Designing a minibinder for a Streptomyces WXG100 protein

The starting design is an 87-residue minibinder that lays two helices against a WXG100 family type VII secretion target from Streptomyces. All structures and binding outcomes here come from computation, and none has been measured.

Target: MASNISGADLEALNKLVNHFKSQKMNLESVFSGLNSASDESQAYWTGPLADKFRHEWASMKPHLQKIVDLLHEAHQASHTNHQNIHRATHGH

Starting binder: MASLREELVELIRRLLSLAAILREEEAEEDGDPPIEEFYELVLRAARDLARIFLSMPPGGGDEAEYRFAERVMDAYERVLEELRRRR

Modelled complex:
């Protein structure tokens, strides 16, 4: 696959690479905000529901890291594929 | 890519579950302002993840997952409208 990728396909792939990078950054910002809000809630929110919420939020943090890692892998795979196609079309 | 889609859907579901906990607390506390603000933030996060899901390249993906993400977007807009009316 990919050996017949045109210049337009390379541009589309590059946009995809930049899109994943942008989405990774947005996700990190969103989750940083949620983490801060959860920490701050300790000052005004206690009781069984609060304990349940903060426990569930804490259990989600590895899942967040997994998604960040998957976005990074998608970005790296797209970037590597773009570089390989570029070298194949311009290096020889 | 299918793995990323699956993980996004699962994370959105978990965020909606967290929102439900905050909603239950809000009902008991008559809409405590800090809880109400936290509820909106959790829903916004779910909306932002749904937006990421919907922005991914189509590739014969699961129609039900796309419709789920669209419903999250719509639900967030309805909550924002309700909050504006109450304020």
């Amino acid at each position: 696959m990919a050996s017949n990728i045109s210049g337009a396909d390379l541009e589309a792939l590059n946009k995809l690479v930049n899109h994943f990078k942008s989405q990774k950054m947005n996700l990190e910002s969103v989750f940083s905000g949620l983490n801060s809000a959860s920490d701050e809630s300790q000052a005004y929110w206690t009781g069984p529901l609060a304990d349940k919420f903060r426990h569930e939020w804490a259990s989600m943090k590895p899942h967040l890291q997994k998604i960040v890692d998957l976005l990074h892998e998608a970005h790296q795979a797209s970037h590597t594929n773009h570089q390989n196609i570029h070298r194949a079309t311009h290096g020889h | 890519m299918a793995s990323l889609r699956e993980e996004l859907v699962e994370l959105i579901r978990r965020l909606l579950s967290l929102a439900a906990i905050l909603r239950e607390e809000e009902a008991e506390e008559d809409g405590d302002p800090p809880i109400e603000e936290f509820y909106e933030l959790v829903l916004r996060a779910a909306r932002d993840l749904a937006r990421i899901f919907l922005s991914m390249p189509p590739g014969g993906g699961d129609e039900a997952e796309y419709r789920f993400a669209e419903r999250v977007m719509d639900a967030y807009e309805r909550v924002l409208e309700e909050l504006r009316r109450r304020r």

The binder's first helix follows a largely nonpolar strip from target Leu71 past Met60 and Phe53 to Trp45. Its second runs back from target Tyr44 past Leu34 to His19. Substitutions are always in the binder, and each candidate is built on and compared with the baseline, the best design so far.

Glu7 hydrogen-bonds to target His63 and forms a salt bridge with target Lys66, while Val42 grazes target Leu34 and Phe53. What does Glu7→Ala + Val42→Ile do to binding? Predicted binding becomes much weaker. No reliable pose emerges, but losing glutamate's polar links may contribute.

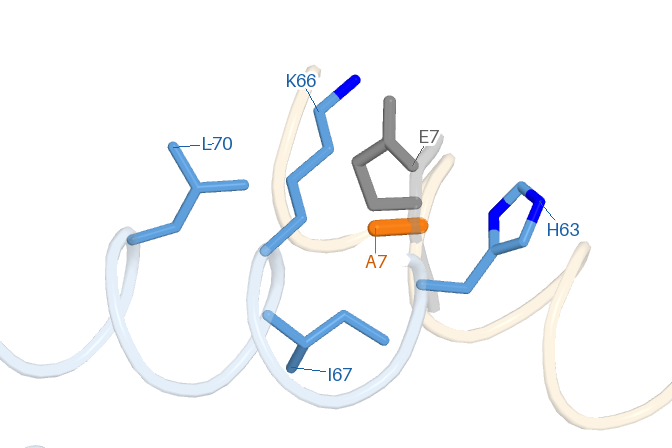
Glu7→Ala near target His63 and Lys66, with the old side chain gray, the new one orange and target residues blue. Here and below, any dashes link polar atoms that lie close in one sampled model; the discussion ignores those that don't recur across predictions.

Arg14 hydrogen-bonds to target Ser59 and rests on target Met60. Is Arg14→Leu + Val42→Ile favourable or unfavourable? Strongly unfavourable in the model, which cannot place the binder confidently. Leucine cannot supply that hydrogen bond, though Val42→Ile could underlie both setbacks.

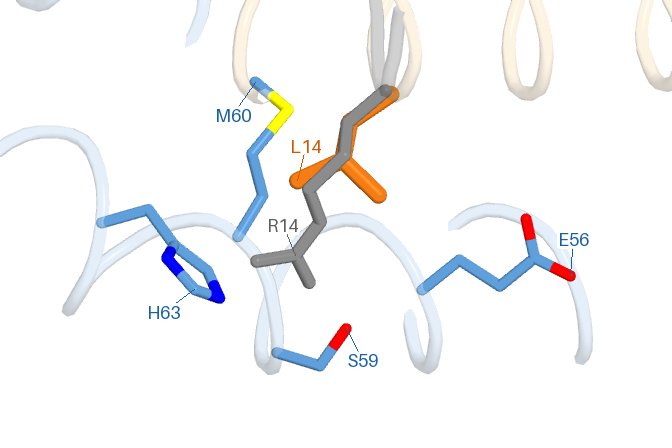
Arg14→Leu near target Ser59 and Met60.

Glu25 hydrogen-bonds to Trp45 in a target loop, and Ile52 touches target Gln23. Where does Glu25→Gln + Ile52→Thr stand against the baseline? It is predicted to be ahead and becomes the baseline. Gln25 keeps its hydrogen bond, and Thr52 adds one to target Gln23. A hydroxyl plausibly suits that polar neighbour, but either substitution could be responsible.

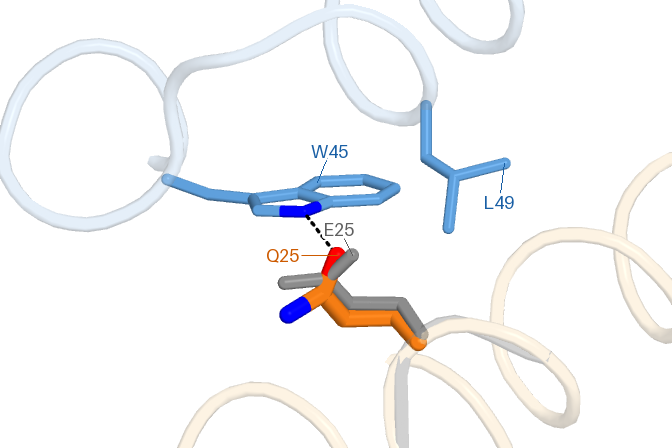
Glu25→Gln near target Trp45 and Leu49.

Leu11 lies against target His63, Leu64 and Ile67, Leu15 against target Met60, and Gln25 against target Trp45. How does Leu11→Phe + Leu15→Asn + Gln25→Val affect binding? Modelled binding weakens sharply, with no dependable pose. Added bulk, reduced nonpolar surface and a missing hydrogen bond are all possible causes.

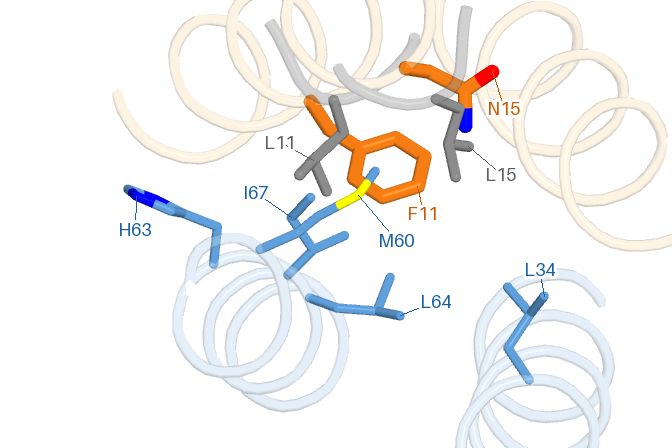
Leu11→Phe + Leu15→Asn near target Met60, Leu64 and Ile67.

Leu18, midway along the first helix, covers target Phe53, Glu56 and Met60. Does Leu15→Phe + Leu18→Arg help or hurt? It is predicted to hurt greatly. Placement is uncertain, but burying a charge among nonpolar side chains is probably costly.

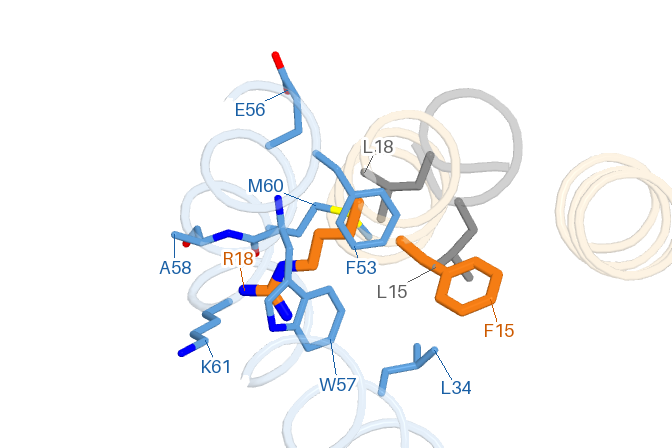
Leu15→Phe + Leu18→Arg laid onto the baseline's pose, near target Phe53, Trp57 and Met60.

Leu4 meets target Ile67, Leu70 and Leu71 at one end of the interface. Where does Leu4→Tyr + Leu18→Val rank? Far behind the baseline, by prediction. Tyr4 reaches target Phe20 but leaves target Ile67, and Val18 loses target Glu56. Valine may be too short to fill this central site.

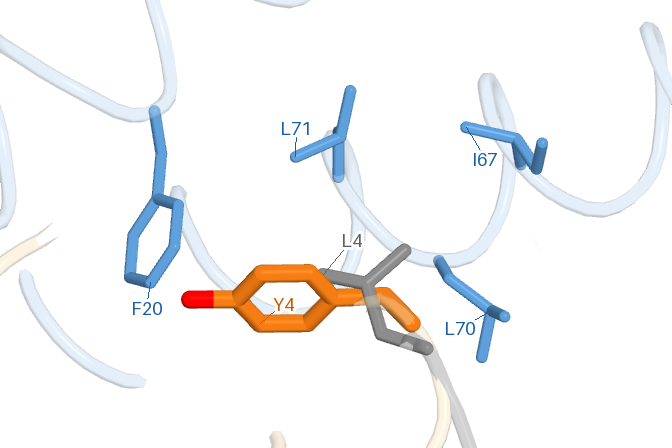
Leu4→Tyr near target Phe20, Ile67 and Leu71.

Leu8 touches target Ile67, Arg14 target Met60, and Phe38 a target patch including Ala37, Trp45 and Phe53. What follows from Leu8→Gly + Arg14→His + Phe38→Arg? Much weaker computed binding. His14 and Arg38 hydrogen-bond to target Glu56 and Tyr44 respectively, but Arg38 abandons most of the patch and Gly8 offers little contact. Lost packing seems to outweigh the new bonds.

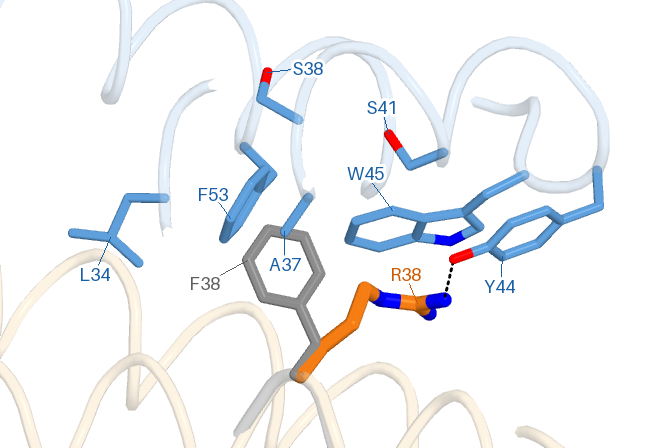
Phe38→Arg near target Ala37, Tyr44, Trp45 and Phe53.

Leu8, Arg14 and Leu18 span the strip from target Ile67 to Phe53. Is Leu8→Lys + Arg14→His + Leu18→Tyr favourable or unfavourable? The prediction is very unfavourable, without a trustworthy pose. Replacing two leucines with a charge and a bulky ring may spoil the nonpolar fit.

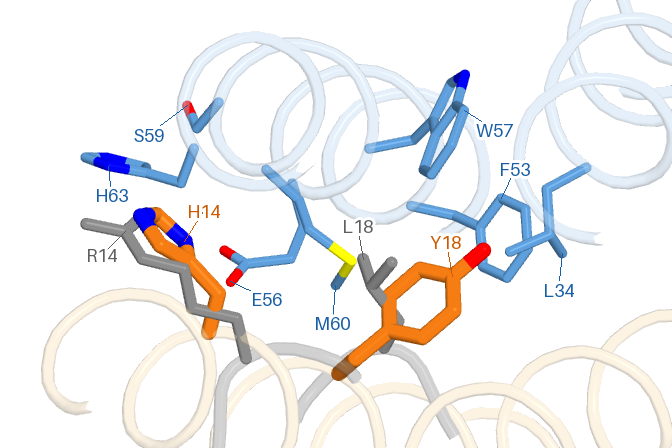
Arg14→His + Leu18→Tyr near target Phe53, Glu56 and Met60.

Arg14 leans on target Met60, and Ile35 on target Tyr44 and Trp45. How does Arg14→Phe + Ile35→Trp compare with the baseline? It falls behind in the model. Both rings keep those partners, but contacts shift elsewhere, with Leu11 leaving target His63. The extra bulk may reseat the helices.

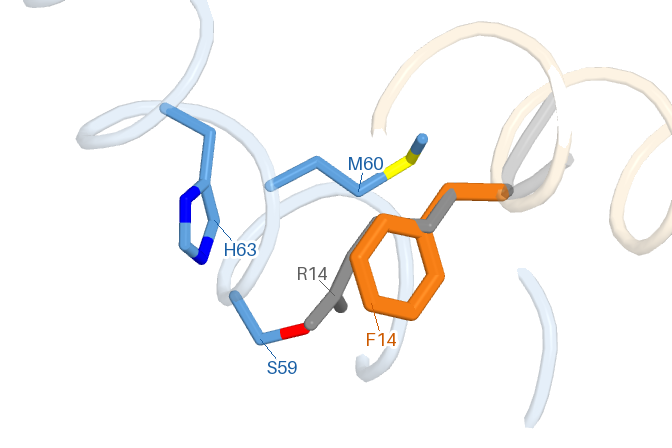
Arg14→Phe near target Ser59, Met60 and His63.

On the second helix, Ala45 touches target Leu34 and Thr52 hydrogen-bonds to target Gln23. What effect does Ala45→Phe + Thr52→Asn have? Binding is expected to be far weaker. Phe45 adds target Val30, but Leu49 loses target Phe31, and Asn52 lacks the hydrogen bond. The ring may wedge the surfaces apart.

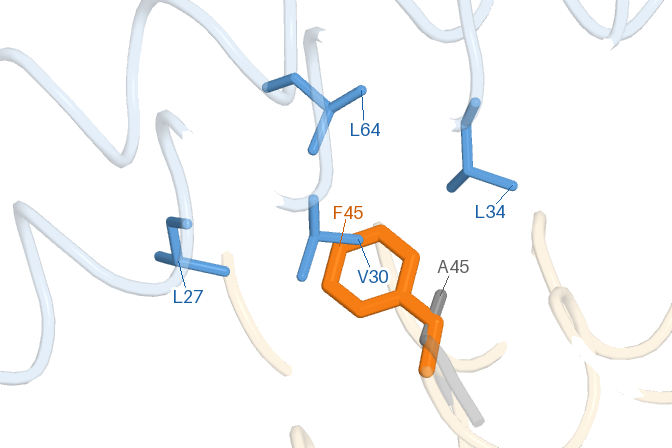
Ala45→Phe near target Val30 and Leu34.

Ile21 nestles among target Trp45, Leu49, Lys52 and Phe53. Is Ile21→Leu + Ala45→Leu helpful or harmful? Very harmful, the model suggests. There is no credible pose to explain why, though a large residue at binder position 45 is again a suspect.

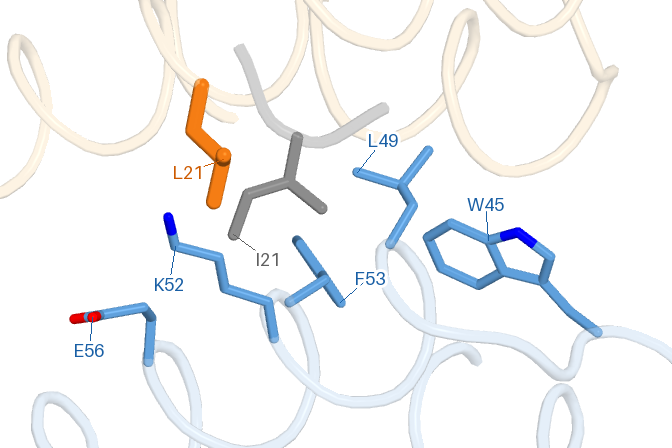
Ile21→Leu near target Trp45, Leu49 and Phe53.

Pro34 meets target Tyr44, Phe38 the patch around target Ala37, and Ala45 target Leu34. Where does Pro34→Asp + Phe38→Leu + Ala45→Val stand? Ahead in predicted binding, so all three carry forward. Asp34 keeps its partner, Leu38 retains target Ala37, Trp45 and Phe53, and Val45 spans target Val30, Phe31 and Leu34. Arg14 also gains a salt bridge to target Glu56. Valine may fill space without crowding, though its contribution is not isolated.

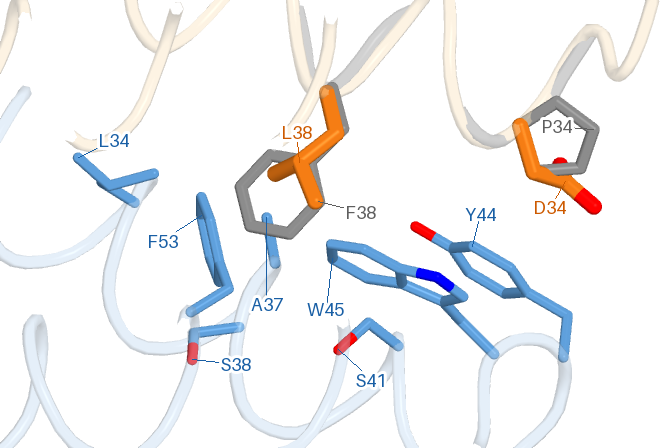
Pro34→Asp + Phe38→Leu near target Ala37, Tyr44 and Phe53.

Glu28 skims target Leu49, and Leu41 rests on target Leu34. What does Glu28→Arg + Leu41→Glu do to binding? The prediction hardly changes, and the baseline stays. Arg28 settles against target Leu49 while Glu41 keeps its partner. Their carbon stems may provide contact while their charges stay exposed.

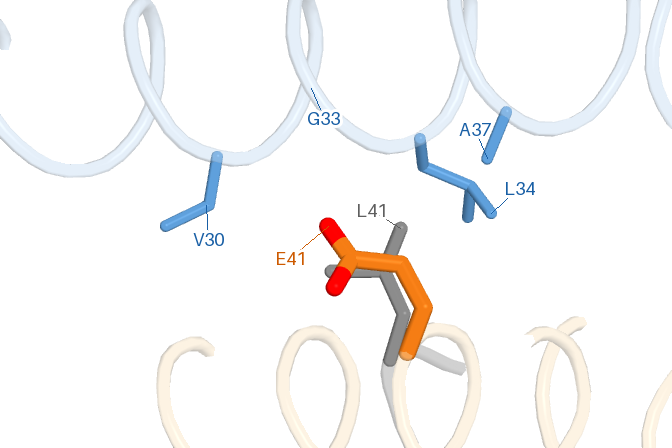
Leu41→Glu near target Val30, Leu34 and Ala37.

Glu7 engages target His63 and Lys66, Leu22 touches target Trp45 and Phe53, and Ser55 hydrogen-bonds to target His19. Is Glu7→Ser + Leu22→Met + Ser55→Gln favourable or unfavourable? Markedly unfavourable, as modelled. Met22 keeps both partners, but Ser7 retains only target Ile67 and Gln55 makes just glancing contact. The lost polar links at this end are the likely cost.

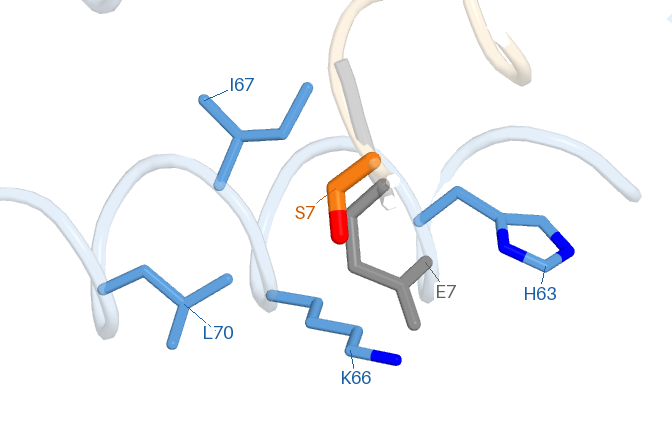
Glu7→Ser near target His63, Lys66 and Ile67.

Leu11 contacts target Phe31, Met60, His63 and Leu64, while Glu81, on the third helix, has no lasting target partner. Where does Leu11→Gln + Glu81→Ala rank? It is computed to be ahead and becomes the baseline. Gln11 lies against target His63, Leu64 and Ile67, and Ala81 remains unengaged. These contacts do not explain the gain.

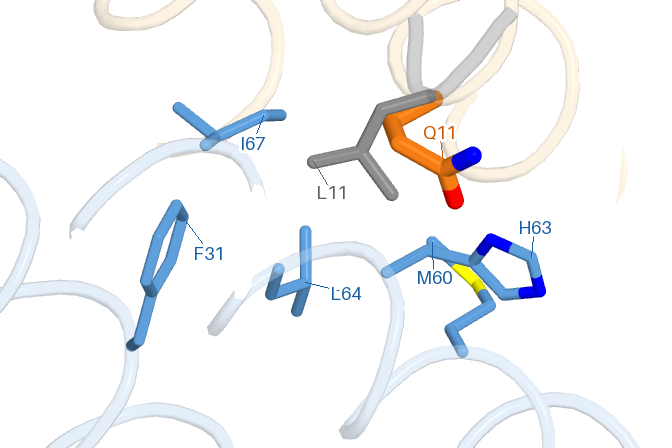
Leu11→Gln near target His63, Leu64 and Ile67.

Ile21 reaches target Phe53, and Thr52 contacts target Gln23 and Leu27. How does Ile21→Val + Thr52→Ser affect binding? Predicted binding is about the same, so neither is kept. Val21 loses target Phe53 and Ser52 loses threonine's hydrogen bond, suggesting that neither contact is essential.

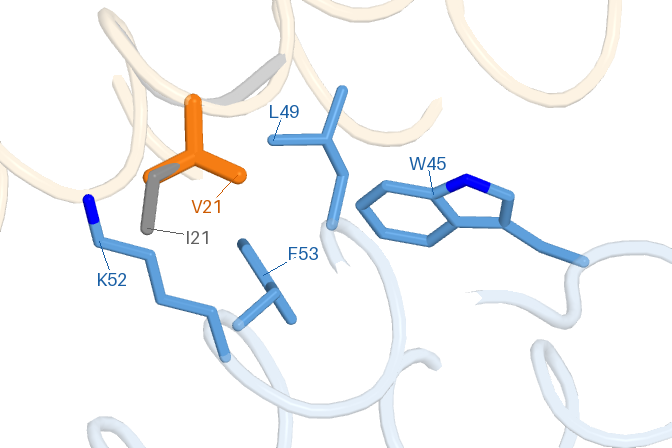
Ile21→Val near target Trp45, Leu49 and Phe53.

Glu7 hydrogen-bonds to target His63, while Leu18 and Leu22 share target Phe53. Does Glu7→Lys + Leu18→Phe + Leu22→Ile help or hurt? It hurts badly in the prediction, leaving the pose unresolved. Lysine may repel target Lys66, and phenylalanine may crowd the centre.

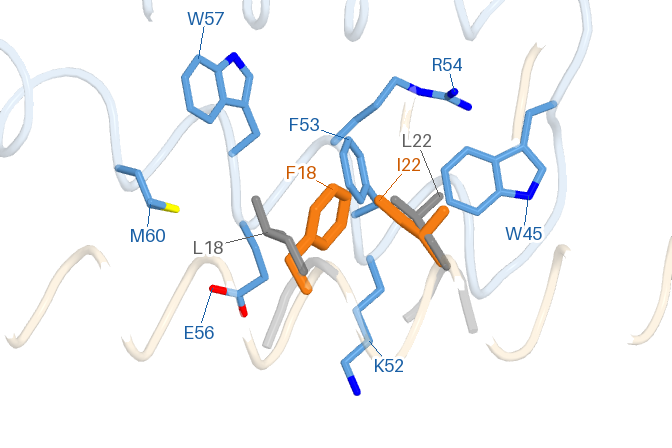
Leu18→Phe + Leu22→Ile laid onto the baseline's pose, near target Trp45, Phe53 and Trp57.

Asp34 touches target Tyr44, and Ile35 target Trp45. Where does Asp34→His + Ile35→Leu stand? Roughly level in modelled binding, so the baseline holds. Both contacts persist and Leu35 adds target Tyr44, suggesting a tolerant edge.

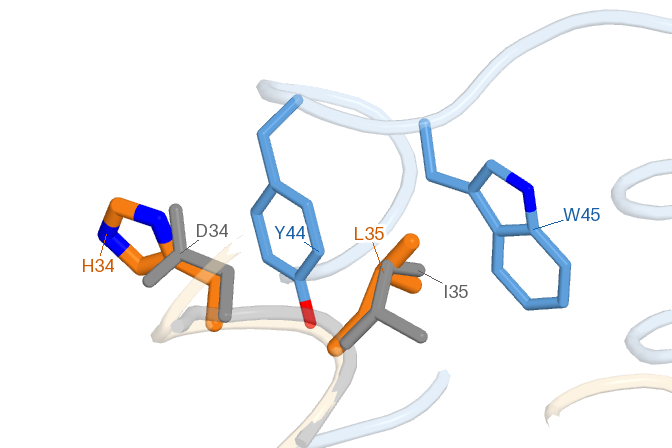
Asp34→His + Ile35→Leu near target Tyr44 and Trp45.

The best design carries Leu11→Gln + Glu25→Gln + Pro34→Asp + Phe38→Leu + Ala45→Val + Ile52→Thr + Glu81→Ala. It has a confidently modelled interface and is predicted to bind far better than the start.

Final binder: MASLREELVEQIRRLLSLAAILREQEAEEDGDPDIEELYELVLRVARDLARTFLSMPPGGGDEAEYRFAERVMDAYERVLAELRRRR

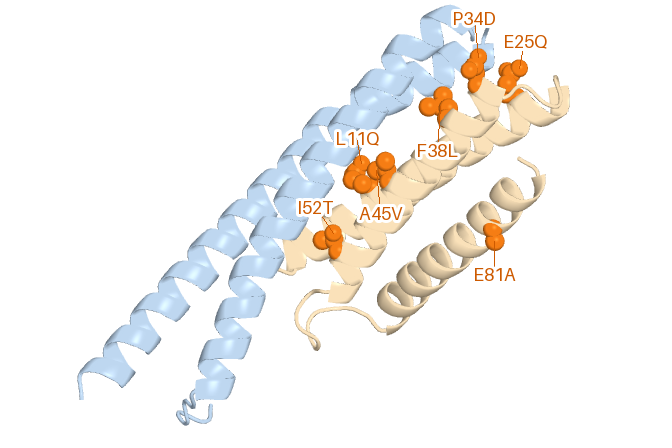
The final complex, with the target pale blue, the binder pale orange and side chains that differ from the start as orange spheres.

The predictions favour a core of medium-sized aliphatic side chains: Leu18, Ile21, Leu22 and Leu38 around target Phe53, Leu15 on target Met60, Leu4 and Leu8 on target Ile67, and Val45 against target Val30, Phe31 and Leu34. Around it they favour polar partners: Glu7 for target His63, Arg14 for target Glu56 and Ser59, Gln25 for target Trp45, Thr52 for target Gln23, and Ser55 for target His19. Glutamine is also accommodated at binder position 11.

They disfavour candidates that replace Glu7, Arg14 or Leu18, or put arginine at binder position 38 or a large residue at 45. Since every substitution comes with others, these preferences remain inferences.